Mutating a minibinder against a Marinoscillum phosphohistidine phosphatase

The binder covers a surface of Marinoscillum phosphohistidine phosphatase built from loops, parts of several helices and one strand residue. This surface mixes arginines and acidic side chains with tyrosine and proline rings, and two helices of the 73-residue minibinder lie across it.

Target sequence: MVKNLYLLRHGQAEYGFQGSDFDRSLTVNGVIQLRSLGQAMKLKSFYPDKVYCSTANRTQQTAEIFTEELDYTLPVHYMEEIYEASVRTLFELITKQDEADSVILIIGHNPGISYLYDYLTSANFGDMTPGELVRIEFEDLAWSEISKGVGFKKTI

Starting binder sequence: QLTEEQFEAIRQALKRRVMELQVQLDAAKDEAKANGASKAIKERIEEIRRQLGAVMIALDNLDNMEEEQREQQ

In silico complex, binder last:
Amino acid sequence: MVKNLYLLRHGQAEYGFQGSDFDRSLTVNGVIQLRSLGQAMKLKSFYPDKVYCSTANRTQQTAEIFTEELDYTLPVHYMEEIYEASVRTLFELITKQDEADSVILIIGHNPGISYLYDYLTSANFGDMTPGELVRIEFEDLAWSEISKGVGFKKTI
Amino acid sequence: QLTEEQFEAIRQALKRRVMELQVQLDAAKDEAKANGASKAIKERIEEIRRQLGAVMIALDNLDNMEEEQREQQ
């Protein structure tokens, strides 16, 4: 059995200043980034079993745009815990996923989401850029059995 | 104008700060779960979150600055 984890960094966000991080919006370029990505992934029939998203405004906007372009009709699970999440928090979310679900998408923030990617693949791919989507494949593992370095980077 | 090496050095420093704050946040949350969320623990969690917000802004701003510099070249 094959499991796929997709990680999406929110699109380019507006410059911030003191006290504004949670509410910061995507830039026009950030919106365009996510529309283009959604259109490309629609052509590949991408349709995750579960979508988890940070509650920050820029990640909510990212999810709304991306799922609209995908014609995705299942709920997006907005989780406050993903906002500012450590690798530990993100990893714990992954290991608790239902075995009936084989494709999971998490929409989050750097550096946590990029560290998770490197952790699961034992790689040093560096930081995900705004609006970047990455895919990690796990073979013959339950979600609860996933650990450091057992995932393989795959093209999206 | 910053060099590619200067951008990367700043980024790594900001990422280290995020990691430090996330460790502190996880520890404070673990203490609250184990012992109950006292006023002191709640205040510490909120202070850590404020600092994380500031560093997250700085990381995103750095990405924007780097892209703008690249577009000017």

All structures and outcomes here are computed, so each change in binding is a prediction and not a measurement. Every trial makes mutations in the binder and compares the result with the working design, the best one so far.

Trial 1, Asp30Glu+Asn61Tyr, scores far below the starting design. On the binder's first helix, Asp30 forms a salt bridge with target Arg88 that the longer glutamate does not keep. On the second helix, Tyr61 rests against target Tyr15 as the asparagine does, but lacks its hydrogen bond to the backbone of target Gly16. Either loss could matter, and new salt bridges from binder Lys29 and Arg49 to target Glu84 do not compensate.

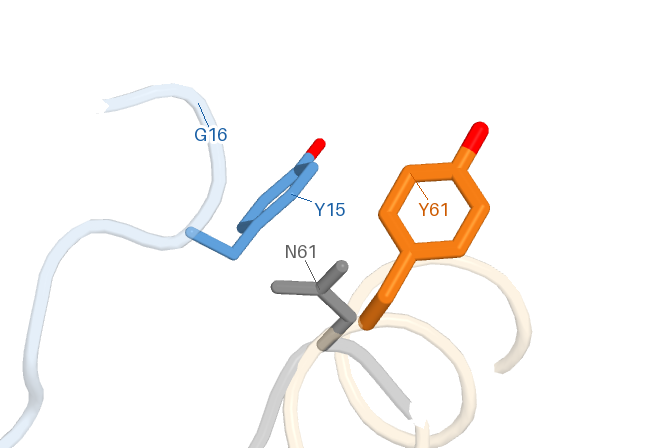
Asn61Tyr beside target Tyr15 and Gly16, with the old side chain in gray, the new one in orange and target residues in blue. Throughout, dashed lines are the polar contacts of just the one model drawn; the description keeps to bonds found in a majority of the models.

In trial 2, Lys15Gln+Gly53Glu also lands far below the working design. Binder Lys15 lies against target Pro111, Tyr115 and Asp127, forming a salt bridge with the last. Glutamine keeps the proline contact and hydrogen bonds to the aspartate, but no longer reaches the tyrosine. On the second helix, Glu53 presses against target Asp21, which glycine only grazes, and crowding two acids together may be costly.

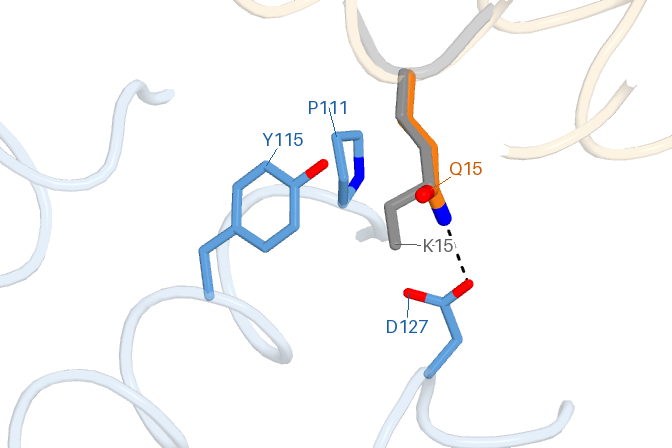
Lys15Gln with target Pro111, Tyr115 and Asp127.

Gly53Arg+Asp60Glu+Met65Ile, in trial 3, scores far lower than the working design. Arg53 gains a salt bridge to target Glu84 and contact with Tyr83, while Ile65 preserves the methionine's contacts with target Tyr15. Binder Asp60, however, pairs with three target arginines, Arg9, Arg24 and Arg58. Glutamate gains a hydrogen bond to target His10 but loses Arg9. This cluster may suit the shorter acid, though the other mutations could share the blame.

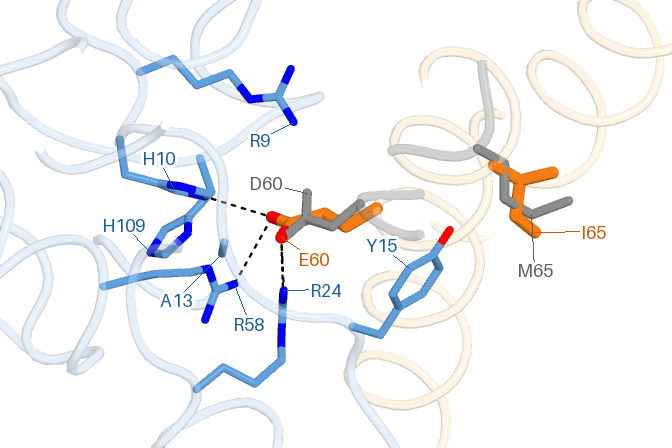
Asp60Glu and Met65Ile with target Arg9, His10, Tyr15, Arg24 and Arg58.

Trial 4 makes Arg11Tyr+Asn61Asp+Met65Tyr and scores below the working design. Both side chains at binder position 11 only skim the target, and Asp61 retains the asparagine's contacts with target Tyr15 and Gly16. The clearest change is at binder position 65, where methionine lies on target Tyr15 and hydrogen bonds to it through its backbone. The bulkier tyrosine hardly meets that ring, which may contribute to the drop.

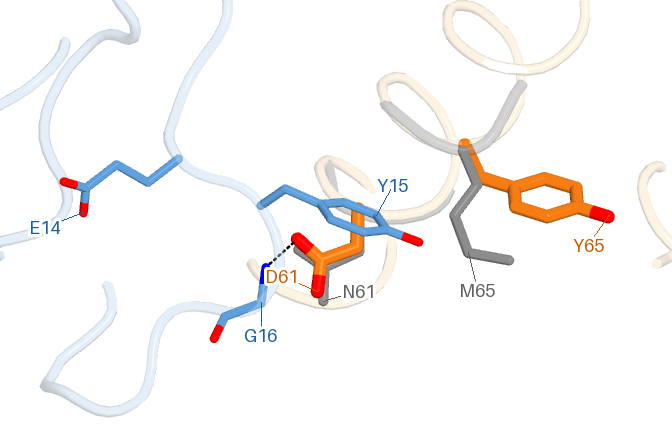
Asn61Asp and Met65Tyr with target Glu14, Tyr15 and Gly16.

With Arg49Lys+Glu68Asn, trial 5 comes in below the working design. Binder Arg49 only brushes target Glu84, whereas lysine forms a salt bridge with target Glu80. Near the binder's C terminus, Glu68 both hydrogen bonds to target Tyr15 and lies against it, and the shorter asparagine keeps only the bond. The lost packing may outweigh the added charge pair.

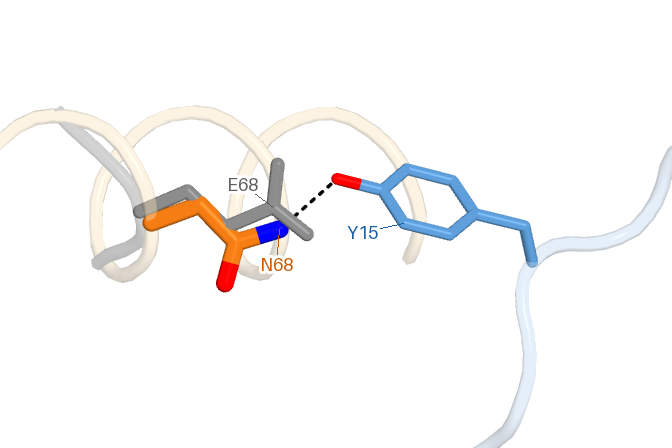
Glu68Asn beside target Tyr15.

Trial 6, Gln22Glu+Asp60Ser+Glu68Phe, falls far below the working design. No reliable placement of the binder emerges, so only the old contacts offer clues. Binder Gln22 hydrogen bonds to the backbone of target Glu84 and Ala85, and glutamate cannot donate such bonds. Ser60 lacks the charge to pair with the target's arginines, and Phe68 has no side-chain group to hydrogen bond with target Tyr15. Any of these could undermine the fit.

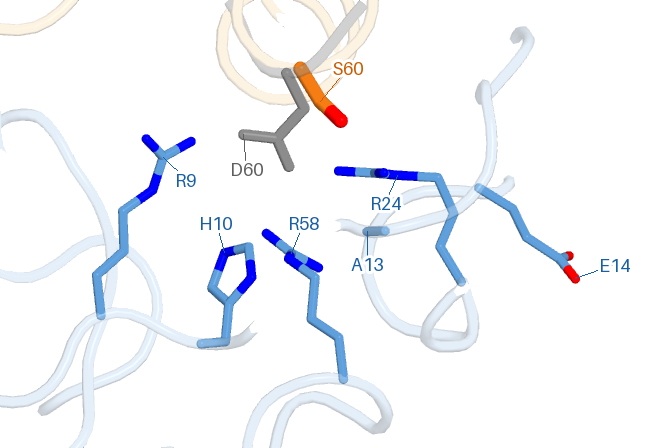
Asp60Ser, with the variant laid onto the earlier design's pose, near target Arg9, His10, Arg24 and Arg58.

Lys15Met+Ile57Thr scores above the working design in trial 7. Met15 gives up the salt bridge but keeps the lysine's packing on target Pro111, Tyr115 and Asp127, while binder Gln12 gains a hydrogen bond to that aspartate. A long, flexible chain thus seems to serve here without a charge. On the second helix, Ile57 sets a hydrocarbon side chain against charged target Asp21 and Arg24. Threonine is similarly branched but carries a hydroxyl, and hydrogen bonds to both. That looks like a better chemical match, although neither mutation is tested alone. Both are carried forward into the new working design.

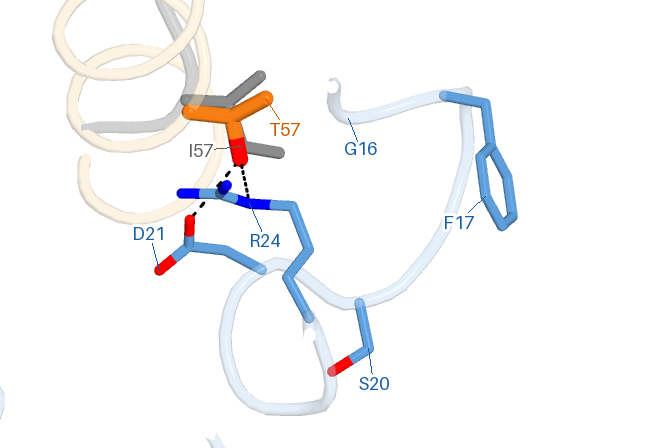
Ile57Thr with target Gly16, Asp21 and Arg24.

In trial 8, Leu59Ile+Asn61Asp scores far below this new working design. Binder Leu59 rests on target Asn110, while isoleucine, which branches closer to the backbone, only grazes target Arg9 and Pro111. Asp61 stays on target Tyr15 but here lacks the hydrogen bond to Gly16. Binder Thr57 also loses its contact with target Gly16 and its hydrogen bond to Arg24, suggesting that this stretch of helix sits less snugly.

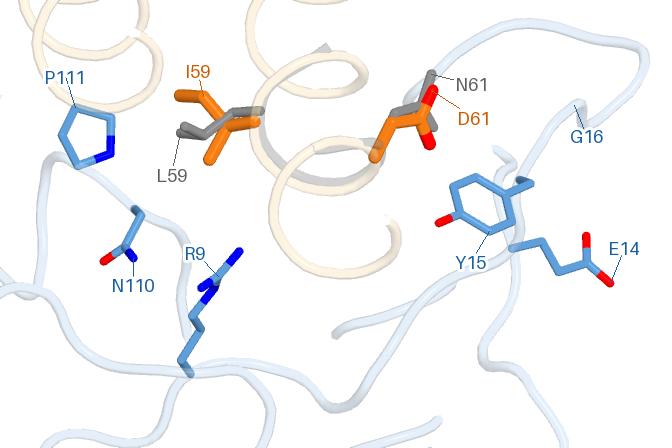
Asn61Asp and Leu59Ile with target Tyr15, Gly16, Asn110 and Pro111.

Trial 9 introduces Glu8Ser+Met56Asp, and the result is far below the working design. Ser8 removes a negative charge from the vicinity of target Asp127 and makes no lasting contact. Binder Met56 lies against the rings of target Tyr83 and His109. Aspartate abandons both and puts its charge near target Asp21 and Glu84, and the salt bridge from binder Lys29 to that glutamate disappears. Exchanging nonpolar packing for repulsion is the likelier cause.

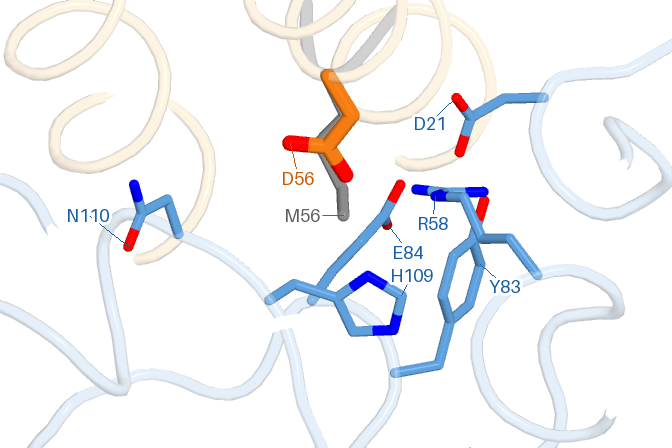
Met56Asp with target Asp21, Tyr83, Glu84 and His109.

Leu59Ile+Glu67Asp, in trial 10, scores about level with the working design and is not kept. Either acid at binder position 67 only brushes target Gln12. Ile59 again loses target Asn110, and binder Met15 picks up that contact in place of Tyr115. Since Leu59Ile is tolerated here, suspicion for trial 8 shifts toward Asn61Asp and the hydrogen bonds lost in that variant.

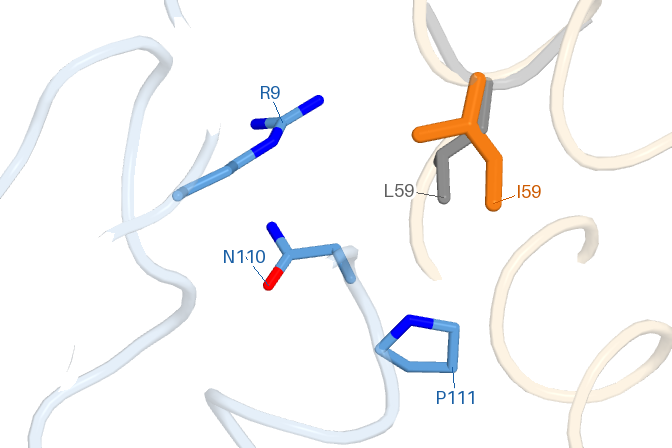
Leu59Ile with target Arg9, Asn110 and Pro111.

Trial 11, Val18Gly+Asn61Asp+Met65Leu, scores above the working design. Gly18 gives up most of the valine's contact with target Pro111, and Leu65 keeps the backbone hydrogen bond to target Tyr15 without the methionine's packing. Asp61 this time holds both target Tyr15 and the Gly16 backbone. Elsewhere, binder Met15 adds contact with target Asn110, and binder Asp63 with target Pro130. Removing the valine may let the helices settle closer, but the contacts do not clearly explain the gain, and Asn61Asp has also appeared in two lower-scoring variants. All three mutations join the working design.

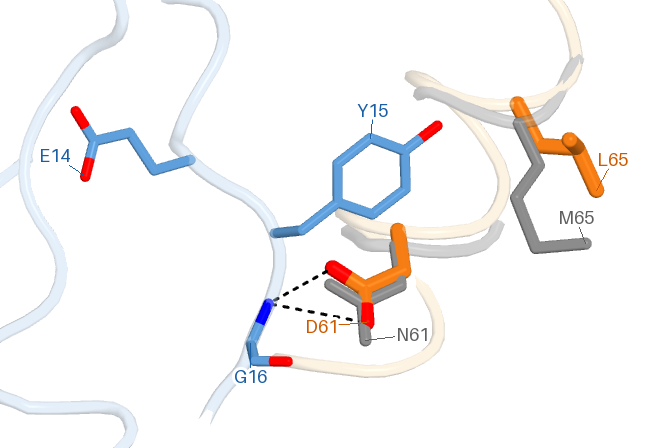
Asn61Asp and Met65Leu with target Glu14, Tyr15 and Gly16.

Glu8Arg+Arg11Tyr+Glu67Leu leaves trial 12 roughly even with the working design, which stays as it is. Arg8 removes the like charge near target Asp127 but finds no stable partner. Tyr11 lies on that aspartate, as the arginine does, and adds hydrogen bonds to target Arg9 and Asn110. Leu67 remains at the fringe, by target Gln12. Extra bonds at the edge of an interface need not improve predicted binding.

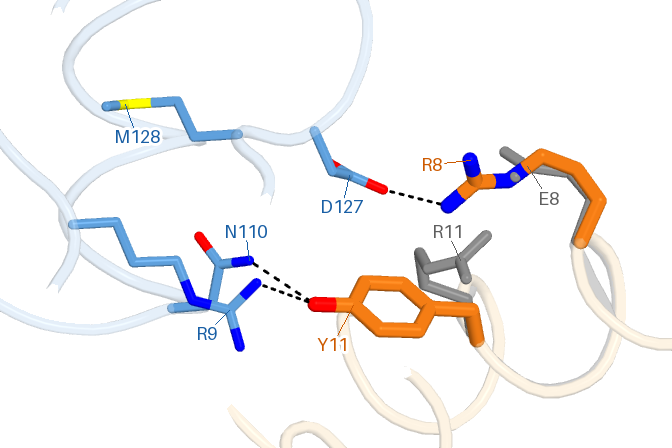
Arg11Tyr and Glu8Arg with target Arg9, Asn110 and Asp127.

In trial 13, Lys29Val+Asp63Glu drops far below the working design. Valine cannot replace the salt bridge from binder Lys29 to target Glu84. Binder Asp63 pairs with target Arg9 and touches Pro130, whereas Glu63 ends up against target Arg88 because the whole binder is placed differently. The two original charge pairs may help fix its orientation.

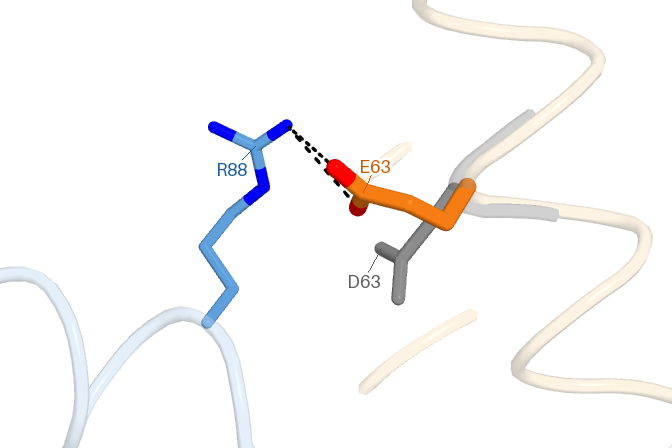
Asp63Glu with target Arg88, the old binder laid onto the new pose.

Trial 14 combines Glu8Leu+Asp63Leu+Leu65Val and scores far below the working design. Leu8 makes no lasting contact. Leu63 still touches target Pro130 but cannot form the salt bridge to Arg9, and Val65 loses the backbone hydrogen bond to target Tyr15. Binder Thr57 also lets go of target Arg24. Both variants that replace Asp63 fare badly, which suggests that it matters, though neither isolates it.

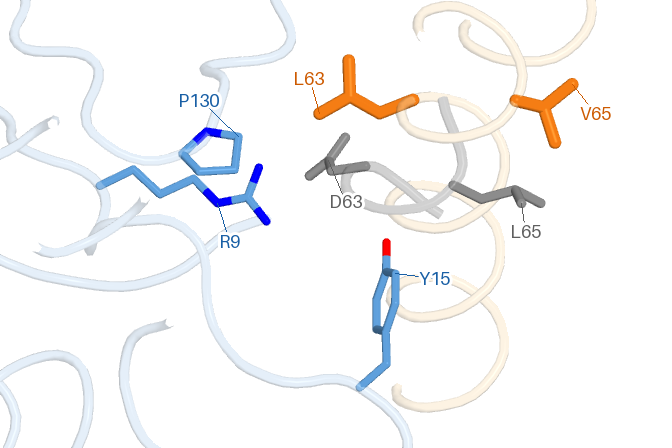
Asp63Leu and Leu65Val with target Arg9, Tyr15 and Pro130.

Met15Asn+Asn64Ser puts trial 15 far below the working design. Binder Met15 spans target Asn110, Pro111, Tyr115 and Asp127, while binder Asn64 lies against target Gln12 and Tyr15 and hydrogen bonds to the Ala13 backbone. With both shortened, the binder adopts another pose, in which Asn15 sits by target Glu84 and Ser86 and Ser64 has no steady partner. Each helix appears to have lost a foothold.

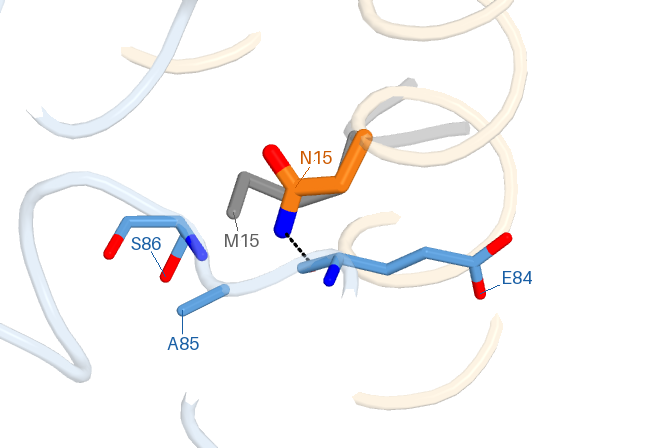
Met15Asn with target Glu84, Ala85 and Ser86, the old binder laid onto the new pose.

Trial 16, Gly18Pro+Leu65Ile, scores far below the working design. Pro18 restores packing on target Pro111, but proline lacks the backbone NH that a helix needs and may distort it. Ile65 loses the backbone hydrogen bond to target Tyr15, although it holds that bond in trial 3. Binder Met15 and Leu59 both leave target Asn110, and binder Leu52 leaves target Glu84, hinting at a wider disturbance.

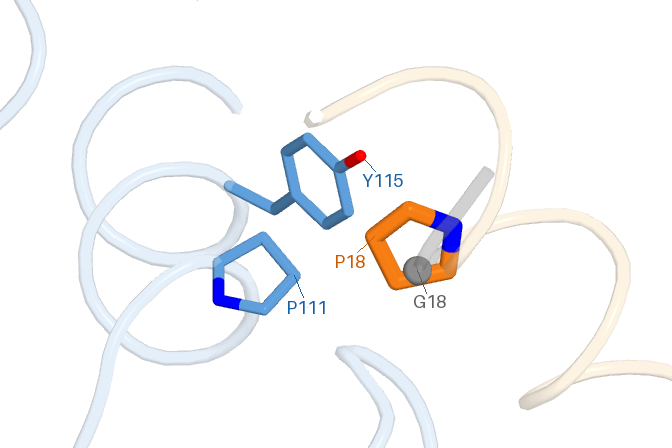
Gly18Pro with target Pro111 and Tyr115.

The best design overall is the one from trial 11, carrying Lys15Met+Val18Gly+Ile57Thr+Asn61Asp+Met65Leu. It scores far above the starting design, and its interface is predicted with confidence.

Final binder sequence: QLTEEQFEAIRQALMRRGMELQVQLDAAKDEAKANGASKAIKERIEEIRRQLGAVMTALDDLDNLEEEQREQQ

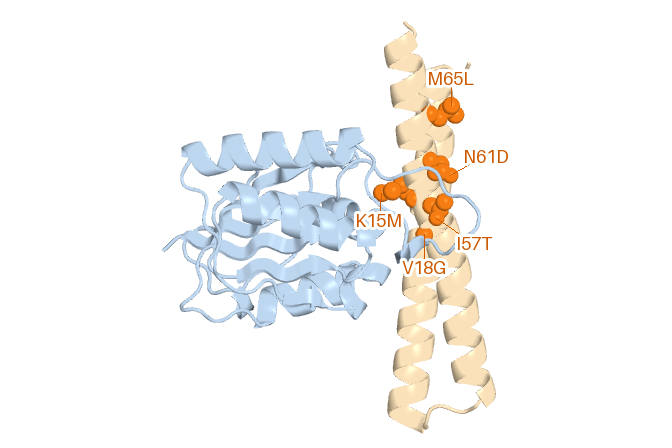
The final complex, with the target in pale blue, the binder in pale orange and the side chains that differ from the start as orange spheres.

Because every trial changes several residues, the preferences at single positions remain inferences. On the binder's second helix, the predictions favor short acids at 60 and 63, facing the target's Arg9, Arg24 and Arg58 cluster. They favor a small polar threonine at 57 for target Asp21 and Arg24, and a nonpolar methionine at 56 for target Tyr83 and His109. Around the target's Tyr15 loop, they favor asparagine or aspartate at 61 with its bond to target Gly16 intact, along with Asn64, Glu68 and a residue at 65, such as leucine, that preserves the backbone hydrogen bond.

On the binder's first helix, the predictions favor a long, flexible methionine at 15 over target Pro111, with glycine accepted at 18. They also favor keeping Gln22 against the backbone of target Ala85, Lys29 opposite target Glu84, and Asp26 and Asp30 opposite target Arg88. Binder positions 8, 11 and 67 appear more forgiving. The changes to avoid, by these predictions, are acids at 53 or 56 near the target's own acids, longer or uncharged replacements for the aspartates that hold its arginines, tyrosine at 61 or 65, and proline within the first helix.